# A two-helix minibinder against a Perilla RING-type E3 ubiquitin transferase

The starting design was a 67-residue minibinder that laid two helices against a RING-type E3 ubiquitin transferase from Perilla frutescens var. hirtella.

Target sequence: MDDYYHCDRNTKFDIIGEFDNSDSHEFKIKLNFYFKEDISNWILHQDSTTPQLTQVNPTSNCLAASLIVTVRGFLSRDSLQEAAGKTIGDGLLHNHEIDQLINLAWKEVLKVCKTTGTLPTSGVLRLACMIFITHRHIYGVESDDCHRMVPAAESSFKLLEEYEVVDEESCCSVCLEEMGGGAALRMPCSHVFHGGCIQKWLRRSHYCPLCRYQMPTEE

Starting binder: MSKEEIKKLKERTAEIIEKLEKKLDEEDEVFENEKDPEEKEKLVKEIEEEMSKLMEELLEVKDKLAQ

In silico complex, binder last:
């Protein structure tokens, strides 16, 4: 287990199609892209094969973008991939992820063809393309960190500052609960936790749970 | 156009759709299972060429049925 840090990326798609045959114009396919991107931090101890969640950093990217194509535009895979990439934004999806999305969209078109018995001559097939991207940041820690976990000195607890929580939705990384309603303490590194949570943590380990800033110990 | 001709075109439509569904499944399998990037690209291109021919035929059948 020599990697100190790596990131796992997982992408899931969900497509919901709705055919509106009331439009008298040439049959078109409208792809509406909706993104949700989640970032989480995990610790993998040297003795373990299972990472443990430490923090979730919700990054709500509610990007809404649209692409309208004809069936002939849908035939050119390279052109459709380029158009989808430009519409979504370069770098958000890898080419193979765009290909998976395009294949799901094709299956929705074929469902309409099966229902009507032919390729429609008019109307709009609206595809809601929901894209869920998860990044797991995994940090390796050595086993002797647990062996070297030394409590913070009791006198160092005076270095914790009372902190008024402004964002009630922020989370305590020790207990993974919202900060609102609880007494909060700020470490010298400026990270904030529930007062009870950080004091209990420091009685077992003198490191900040988030950045590993070191509190004084008794030696 | 005769009722028999319409029935044959609708049957051909269903046949083309089934073939396209199978090709899409084949392409999904290539994306998931092929490790060699050069072989993956070759297989994907072959599948897409076949799908393009099937879709062109589907467009022709649609035009005939719309008469």
């Amino acid at each position: 287990m020599d990697d100190y840090y790596h990131c796992d990326r997982n992408t899931k798609f969900d497509i919901i199609g709705e055919f509106d045959n009331s439009d008298s114009h040439e049959f078109k396919i409208k792809l509406n892209f909706y993104f949700k991107e989640d970032i989480s931090n995990w610790i993998l101890h040297q003795d373990s094969t299972t990472p443990q969640l430490t923090q979730v950093n919700p990054t709500s990217n509610c990007l809404a973008a649209s692409l309208i194509v004809t069936v002939r535009g849908f035939l050119s895979r390279d052109s459709l991939q380029e158009a989808a990439g430009k519409t979504i934004g370069d770098g958000l999806l890898h080419n193979h992820e765009i290909d998976q999305l395009i294949n799901l969209a094709w299956k929705e078109v074929l469902k309409v063809c099966k229902t009507t018995g032919t390729l429609p001559t008019s109307g709009v097939l609206r595809l809601a393309c929901m894209i869920f991207i998860t990044h797991r940041h995994i940090y390796g820690v050595e086993s002797d960190d647990c062996h070297r976990m030394v409590p913070a000195a009791e006198s160092s607890f005076k270095l914790l500052e009372e902190y008024e929580v402004v964002d009630e939705e922020s989370c305590c990384s020790v207990c993974l609960e919202e900060m609102g309603g609880g007494a909060a303490l700020r470490m010298p590194c400026s990270h904030v936790f529930h007062g009870g949570c950080i004091q209990k943590w420091l009685r077992r380990s003198h490191y900040c749970p988030l950045c590993r800033y070191q509190m004084p110990t008794e030696e | 156009m005769s009722k028999e001709e319409i029935k044959k075109l609708k049957e051909r439509t269903a046949e083309i759709i089934e073939k396209l569904e199978k090709k899409l499944d084949e392409e999904d399998e290539v994306f998931e299972n092929e490790k060699d990037p050069e072989e993956k690209e070759k297989l994907v291109k072959e599948i897409e060429e076949e799908m393009s021919k099937l879709m062109e035929e589907l467009l022709e059948v649609k035009d005939k049925l719309a008469q």

All structures and binding effects here were inferred by computation, not observed in experiments.

On helix 1, I17, L20 and L24 packed along the target helix bearing W106 and L110, while E21, D25 and D28 paired with the target's K114 and K107. On helix 2, M55 rested on target L75 and W106, and L58, L59 and K62 gathered around the target's loop residue L119. Binder E27 and E48 formed salt bridges with target R77, as did E56 with target R72.

## L24→N/E48→Y/L59→A

Predicted affinity decreased with L24→N/E48→Y/L59→A. The binder adopted another pose, with Y48 against target C62 and A59 against target F132. Removing two interface leucines and a salt bridge together probably left too little to hold the original placement.

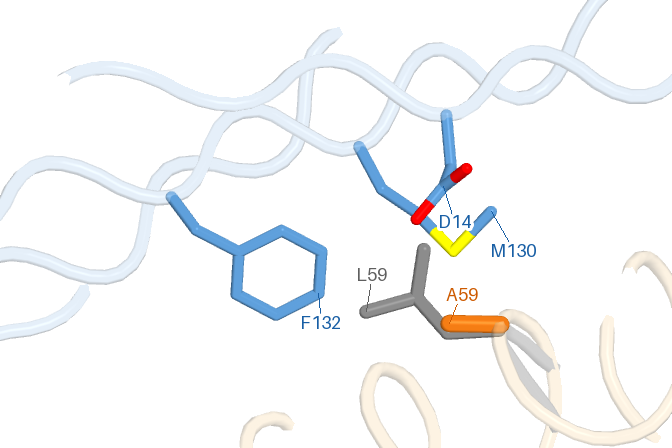
L59→A near target D14, M130 and F132, with the old binder laid onto the new pose (old side chain gray, new orange, target residues blue). These views use one predicted model apiece and draw its polar contacts as dashes; some don't hold up in repeat predictions, and the text doesn't count them.

## E48→H

E48→H was predicted to be harmful. Histidine still packed against target R77, but a hydrogen bond replaced the salt bridge, and binder E27 now lay near the like-charged target D99. Either change may have mattered in this background.

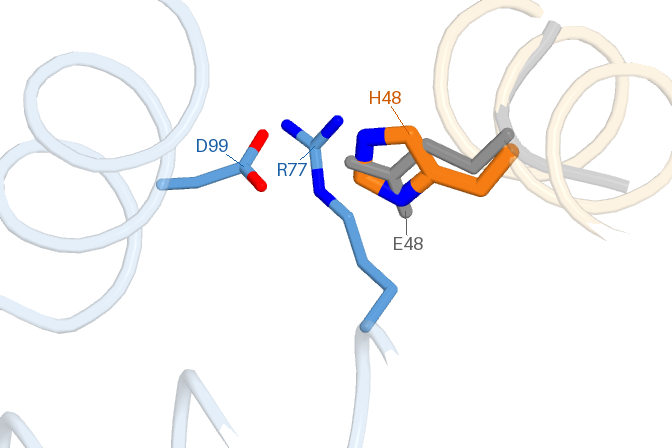
E48→H with target R77 and D99, the old binder laid onto the new pose.

## F31→R

The modelled interface deteriorated with F31→R. Where phenylalanine had simply packed on target D99, arginine added a salt bridge, but it also came close to target R77. Repulsion may have outweighed the new pairing.

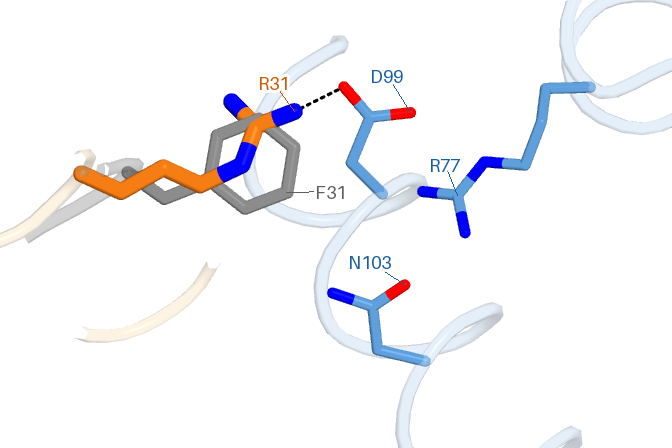
F31→R with target R77, D99 and N103.

## E21→D

E21→D caused a large decrease in predicted affinity, and the mutant could not be placed reliably. Glutamate had formed a salt bridge with target K114. Aspartate keeps the charge but is one methylene shorter, suggesting that reach mattered.

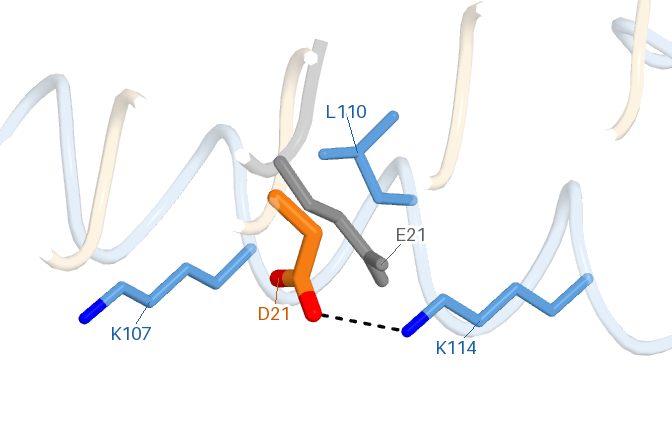
E21→D with target K107, L110 and K114.

## L58→K/L59→W

L58→K/L59→W was predicted to be very harmful, leaving no trustworthy pose. Both leucines had packed on target L119, and L59 also on V71 and R72. A charge and a bulky ring may have fitted this largely nonpolar patch poorly.

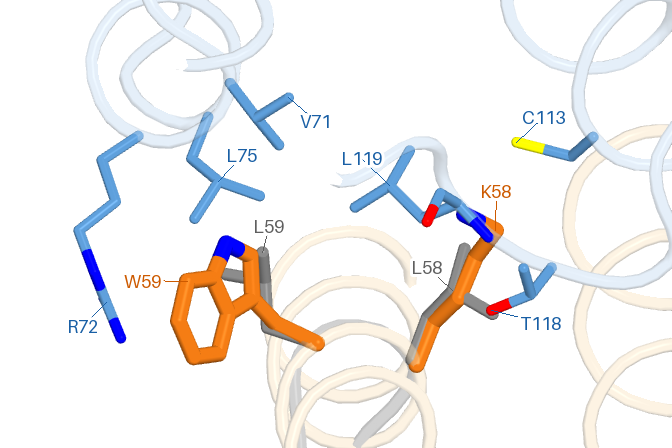
L58→K/L59→W laid onto the earlier pose, with target V71, R72, L75, C113, T118 and L119.

## F31→L/K62→A

Predicted affinity increased with F31→L/K62→A, which became the parent sequence. Residue 31 moved its packing from target D99 to Q100, while A62 kept the lysine's contact with target L119 but lost T121. These contacts do not explain the gain, and neither substitution was tested alone.

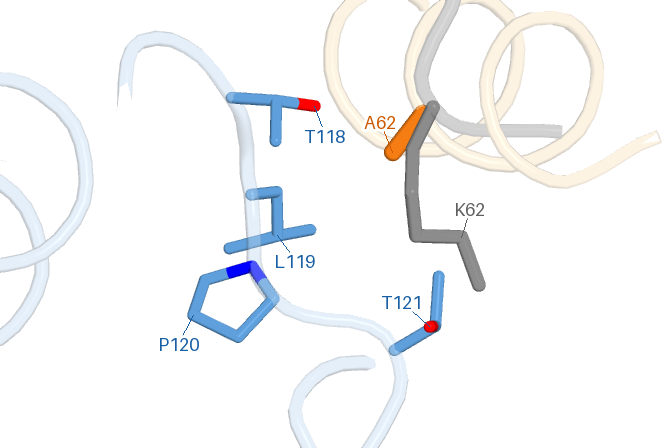
K62→A with target T118, L119, P120 and T121.

## L24→H

With L24→H, the modelled interface deteriorated sharply and no dependable pose emerged. Leucine had sat against target N103, W106 and K107. A rigid, polar imidazole probably could not match its fit against the tryptophan ring and the lysine's aliphatic stem.

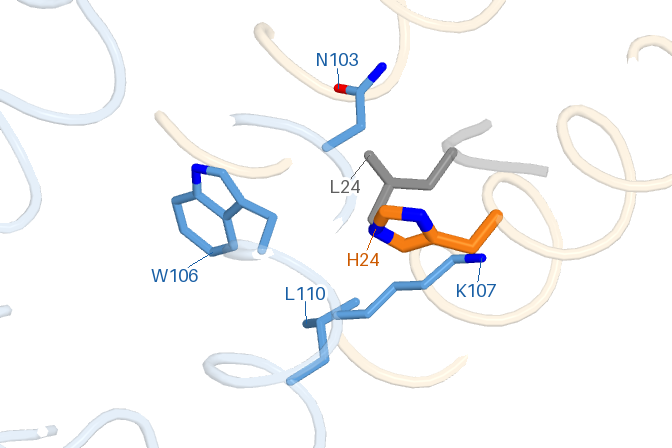
L24→H with target N103, W106, K107 and L110.

## E21→W/D25→A/L31→Y

Predicted affinity fell steeply for E21→W/D25→A/L31→Y, whose placement was also uncertain. The mutant removed the acids paired with target K114 and K107 and enlarged the residue beside target Q100. Losing E21 is a plausible cause, given the aspartate result, but was not isolated.

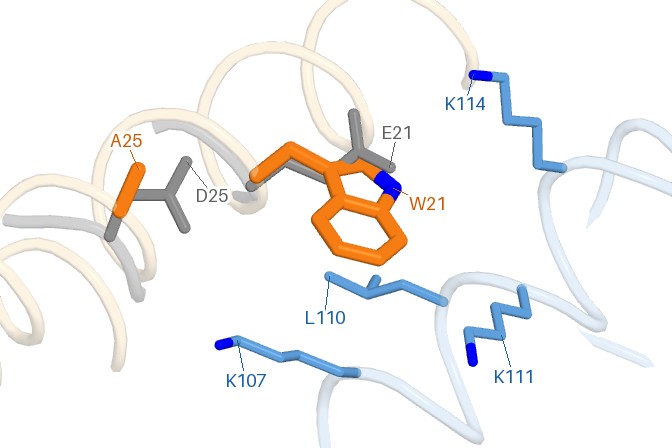
E21→W and D25→A with target K107, L110, K111 and K114.

## L24→M/D28→E

Though conservative, L24→M/D28→E was predicted to be harmful. Methionine kept target W106 and K107 but lost N103, and E28 still paired with K107. The salt bridges from binder D25 to K107 and binder E56 to target R72 disappeared, so the longer side chains may have shifted the fit.

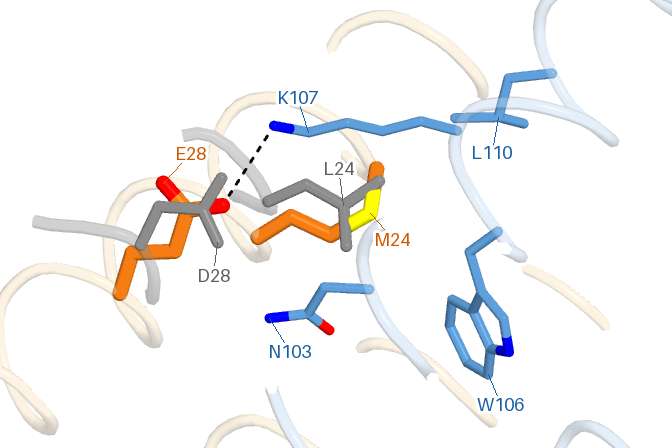
L24→M/D28→E with target N103, W106, K107 and L110.

## D25→E/L59→E

D25→E/L59→E greatly decreased predicted affinity. E25 gave up the bridge to target K107, and E59 retained only L119 of the leucine's partners, losing V71 and R72. Binder I17 also left target L110, and E56 left R72. A carboxylate likely suited the nonpolar site at 59 poorly.

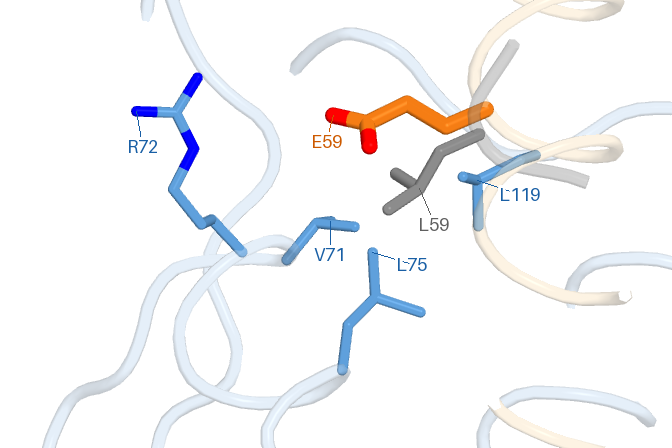
L59→E with target V71, R72, L75 and L119.

## A62→R

A62→R was predicted to be helpful and was carried forward. Alanine had touched only target L119, whereas arginine also packed on T121 and hydrogen-bonded to the backbone of P120. A long stem ending in hydrogen-bond donors seems well matched to this loop.

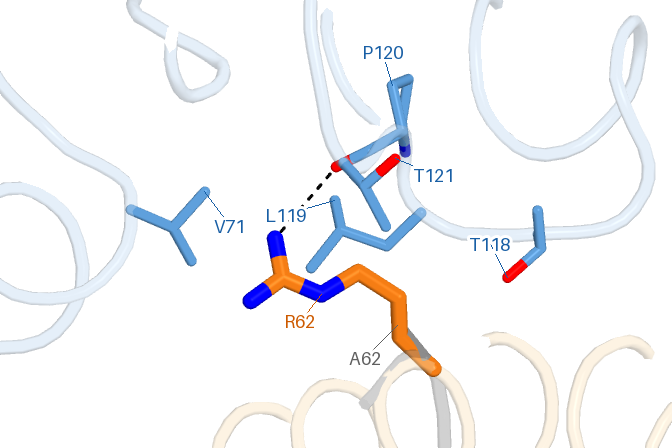
A62→R with target V71, T118, L119, P120 and T121.

## I17→V/E48→H/M55→K

The modelled interface improved with I17→V/E48→H/M55→K, giving a new parent sequence. Valine kept target L110 and K114 but lost C113, and histidine again traded the R77 salt bridge for a hydrogen bond. Lysine packed on target L75 and W106 as methionine had, despite lying near R77.

Binder E21 gained packing on K114, while L24 lost W106, and D25 and E27 lost their salt bridges. Replacing E48 removed a charge close to target D78 and D99, which may have helped, but E48→H alone had been unfavorable earlier. No single substitution can take the credit.

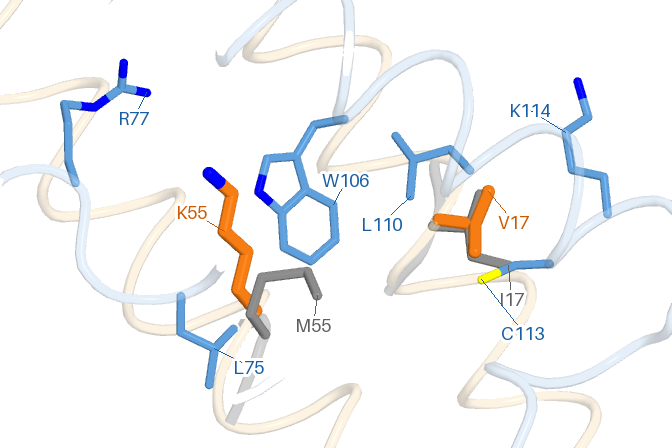
I17→V and M55→K with target L75, R77, W106, L110, C113 and K114.

## E27→R/H48→N/L58→Q

A large drop in predicted affinity followed E27→R/H48→N/L58→Q. Residue 27 exchanged its hydrogen bond to target N103 for packing alone, and N48 only grazed target R77. Q58 stayed on target L119, but with a polar side chain. Any of these could have contributed.

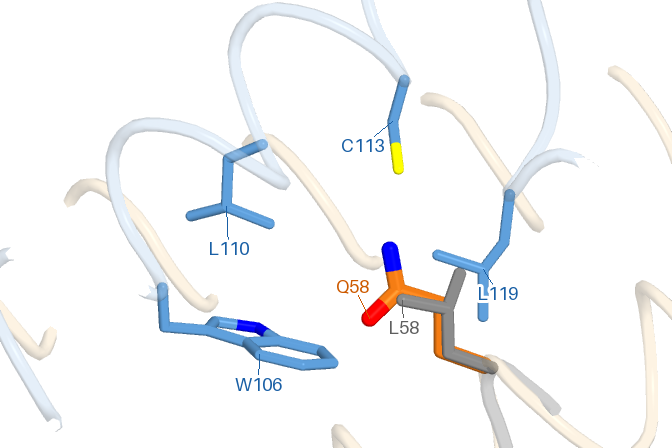
L58→Q with target W106, L110, C113 and L119.

## K10→R/A66→R

K10→R/A66→R was predicted to be harmless but no real gain, and was not kept. Both positions had scarcely reached the target. R10 now hydrogen-bonded to the backbone of target T116, while R66 packed on target T121 and, along with R62, paired with target E26. Such exposed contacts may barely repay the water they displace.

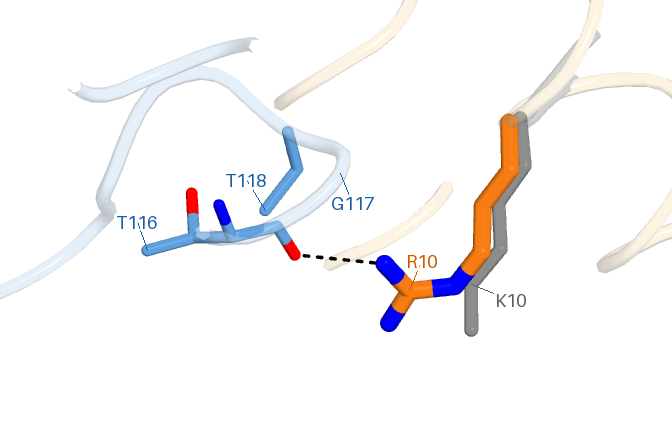
K10→R with target T116, G117 and T118.

## H48→D

Predicted affinity was essentially unchanged by H48→D, so the parent sequence stood. Aspartate replaced the hydrogen bond to target R77 with a salt bridge, and binder L24, D25 and D28 regained contacts with target W106, K107 and N103, respectively. The added contacts brought no net benefit.

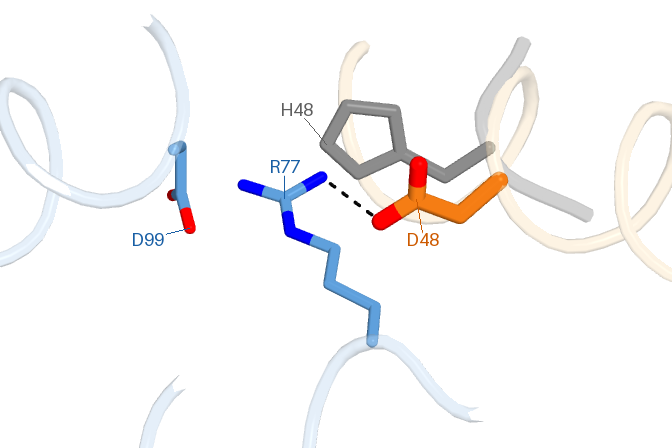
H48→D with target R77 and D99.

## T13→N/H48→R

T13→N/H48→R left the modelled interface about as good as before and was not retained. Threonine had only brushed the target loop, whereas N13 hydrogen-bonded to the G117 backbone and packed on T118. R48 paired with target D99 but sat near target R77, so attraction and repulsion may have cancelled.

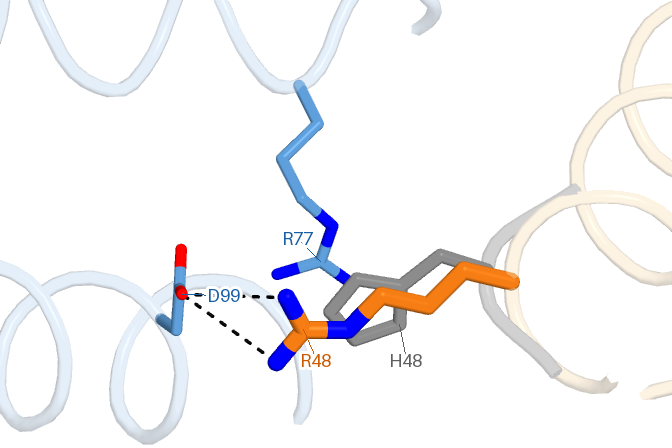
H48→R with target R77 and D99.

## R62→L

R62→L was predicted to be severely harmful. Leucine packed on target T118 and L119 but lost T121 and the P120 hydrogen bond, and binder L58 came off L119. Since alanine had been tolerated in an earlier background, the branched side chain may also have disturbed neighboring packing.

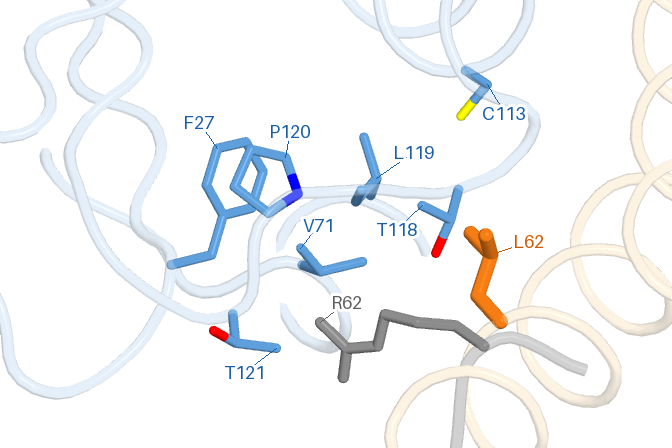
R62→L with target F27, V71, C113, T118, L119, P120 and T121.

## The final design

The best design carried I17→V/F31→L/E48→H/M55→K/K62→R relative to the start. Its predicted affinity was far higher, and its interface was modelled with confidence.

Final binder: MSKEEIKKLKERTAEIVEKLEKKLDEEDEVLENEKDPEEKEKLVKEIHEEMSKLKEELLEVRDKLAQ

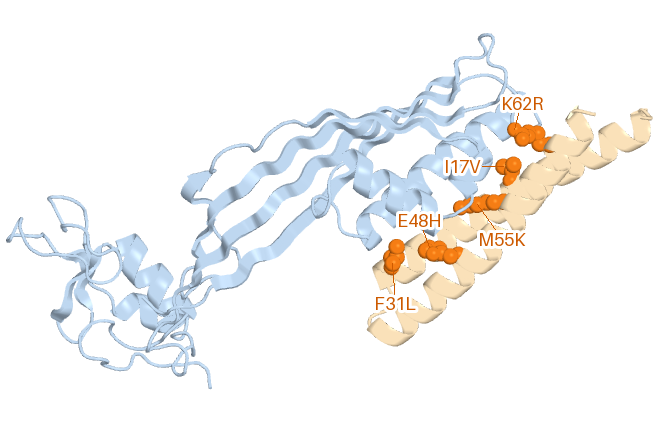
The final complex, with the target pale blue, the binder pale orange and side chains that differ from the start as orange spheres.

## What this target wants

On binder helix 1, the predictions favored aliphatic residues at 17 and 20 against target L110, leucine at 24 against N103 and K107, and a full-length glutamate at 21 for K114. E27 and D28 supplied polar contacts to target N103 and K107.

On helix 2, they favored a long side chain at 55 across target L75 and W106, leucines at 58 and 59 by the L119 and L75 patch, and arginine at 62 reaching the P120 backbone. Position 48, facing target R77, accepted histidine or aspartate in the final background, and arginine alongside T13→N.

The predictions argued against shortening E21, histidine at 24, arginine at 31 and leucine at 62. Polar or bulky replacements at 58 and 59 also fared badly, though only ever in combination with other substitutions. Extra contacts at the edge of the site brought no computed advantage.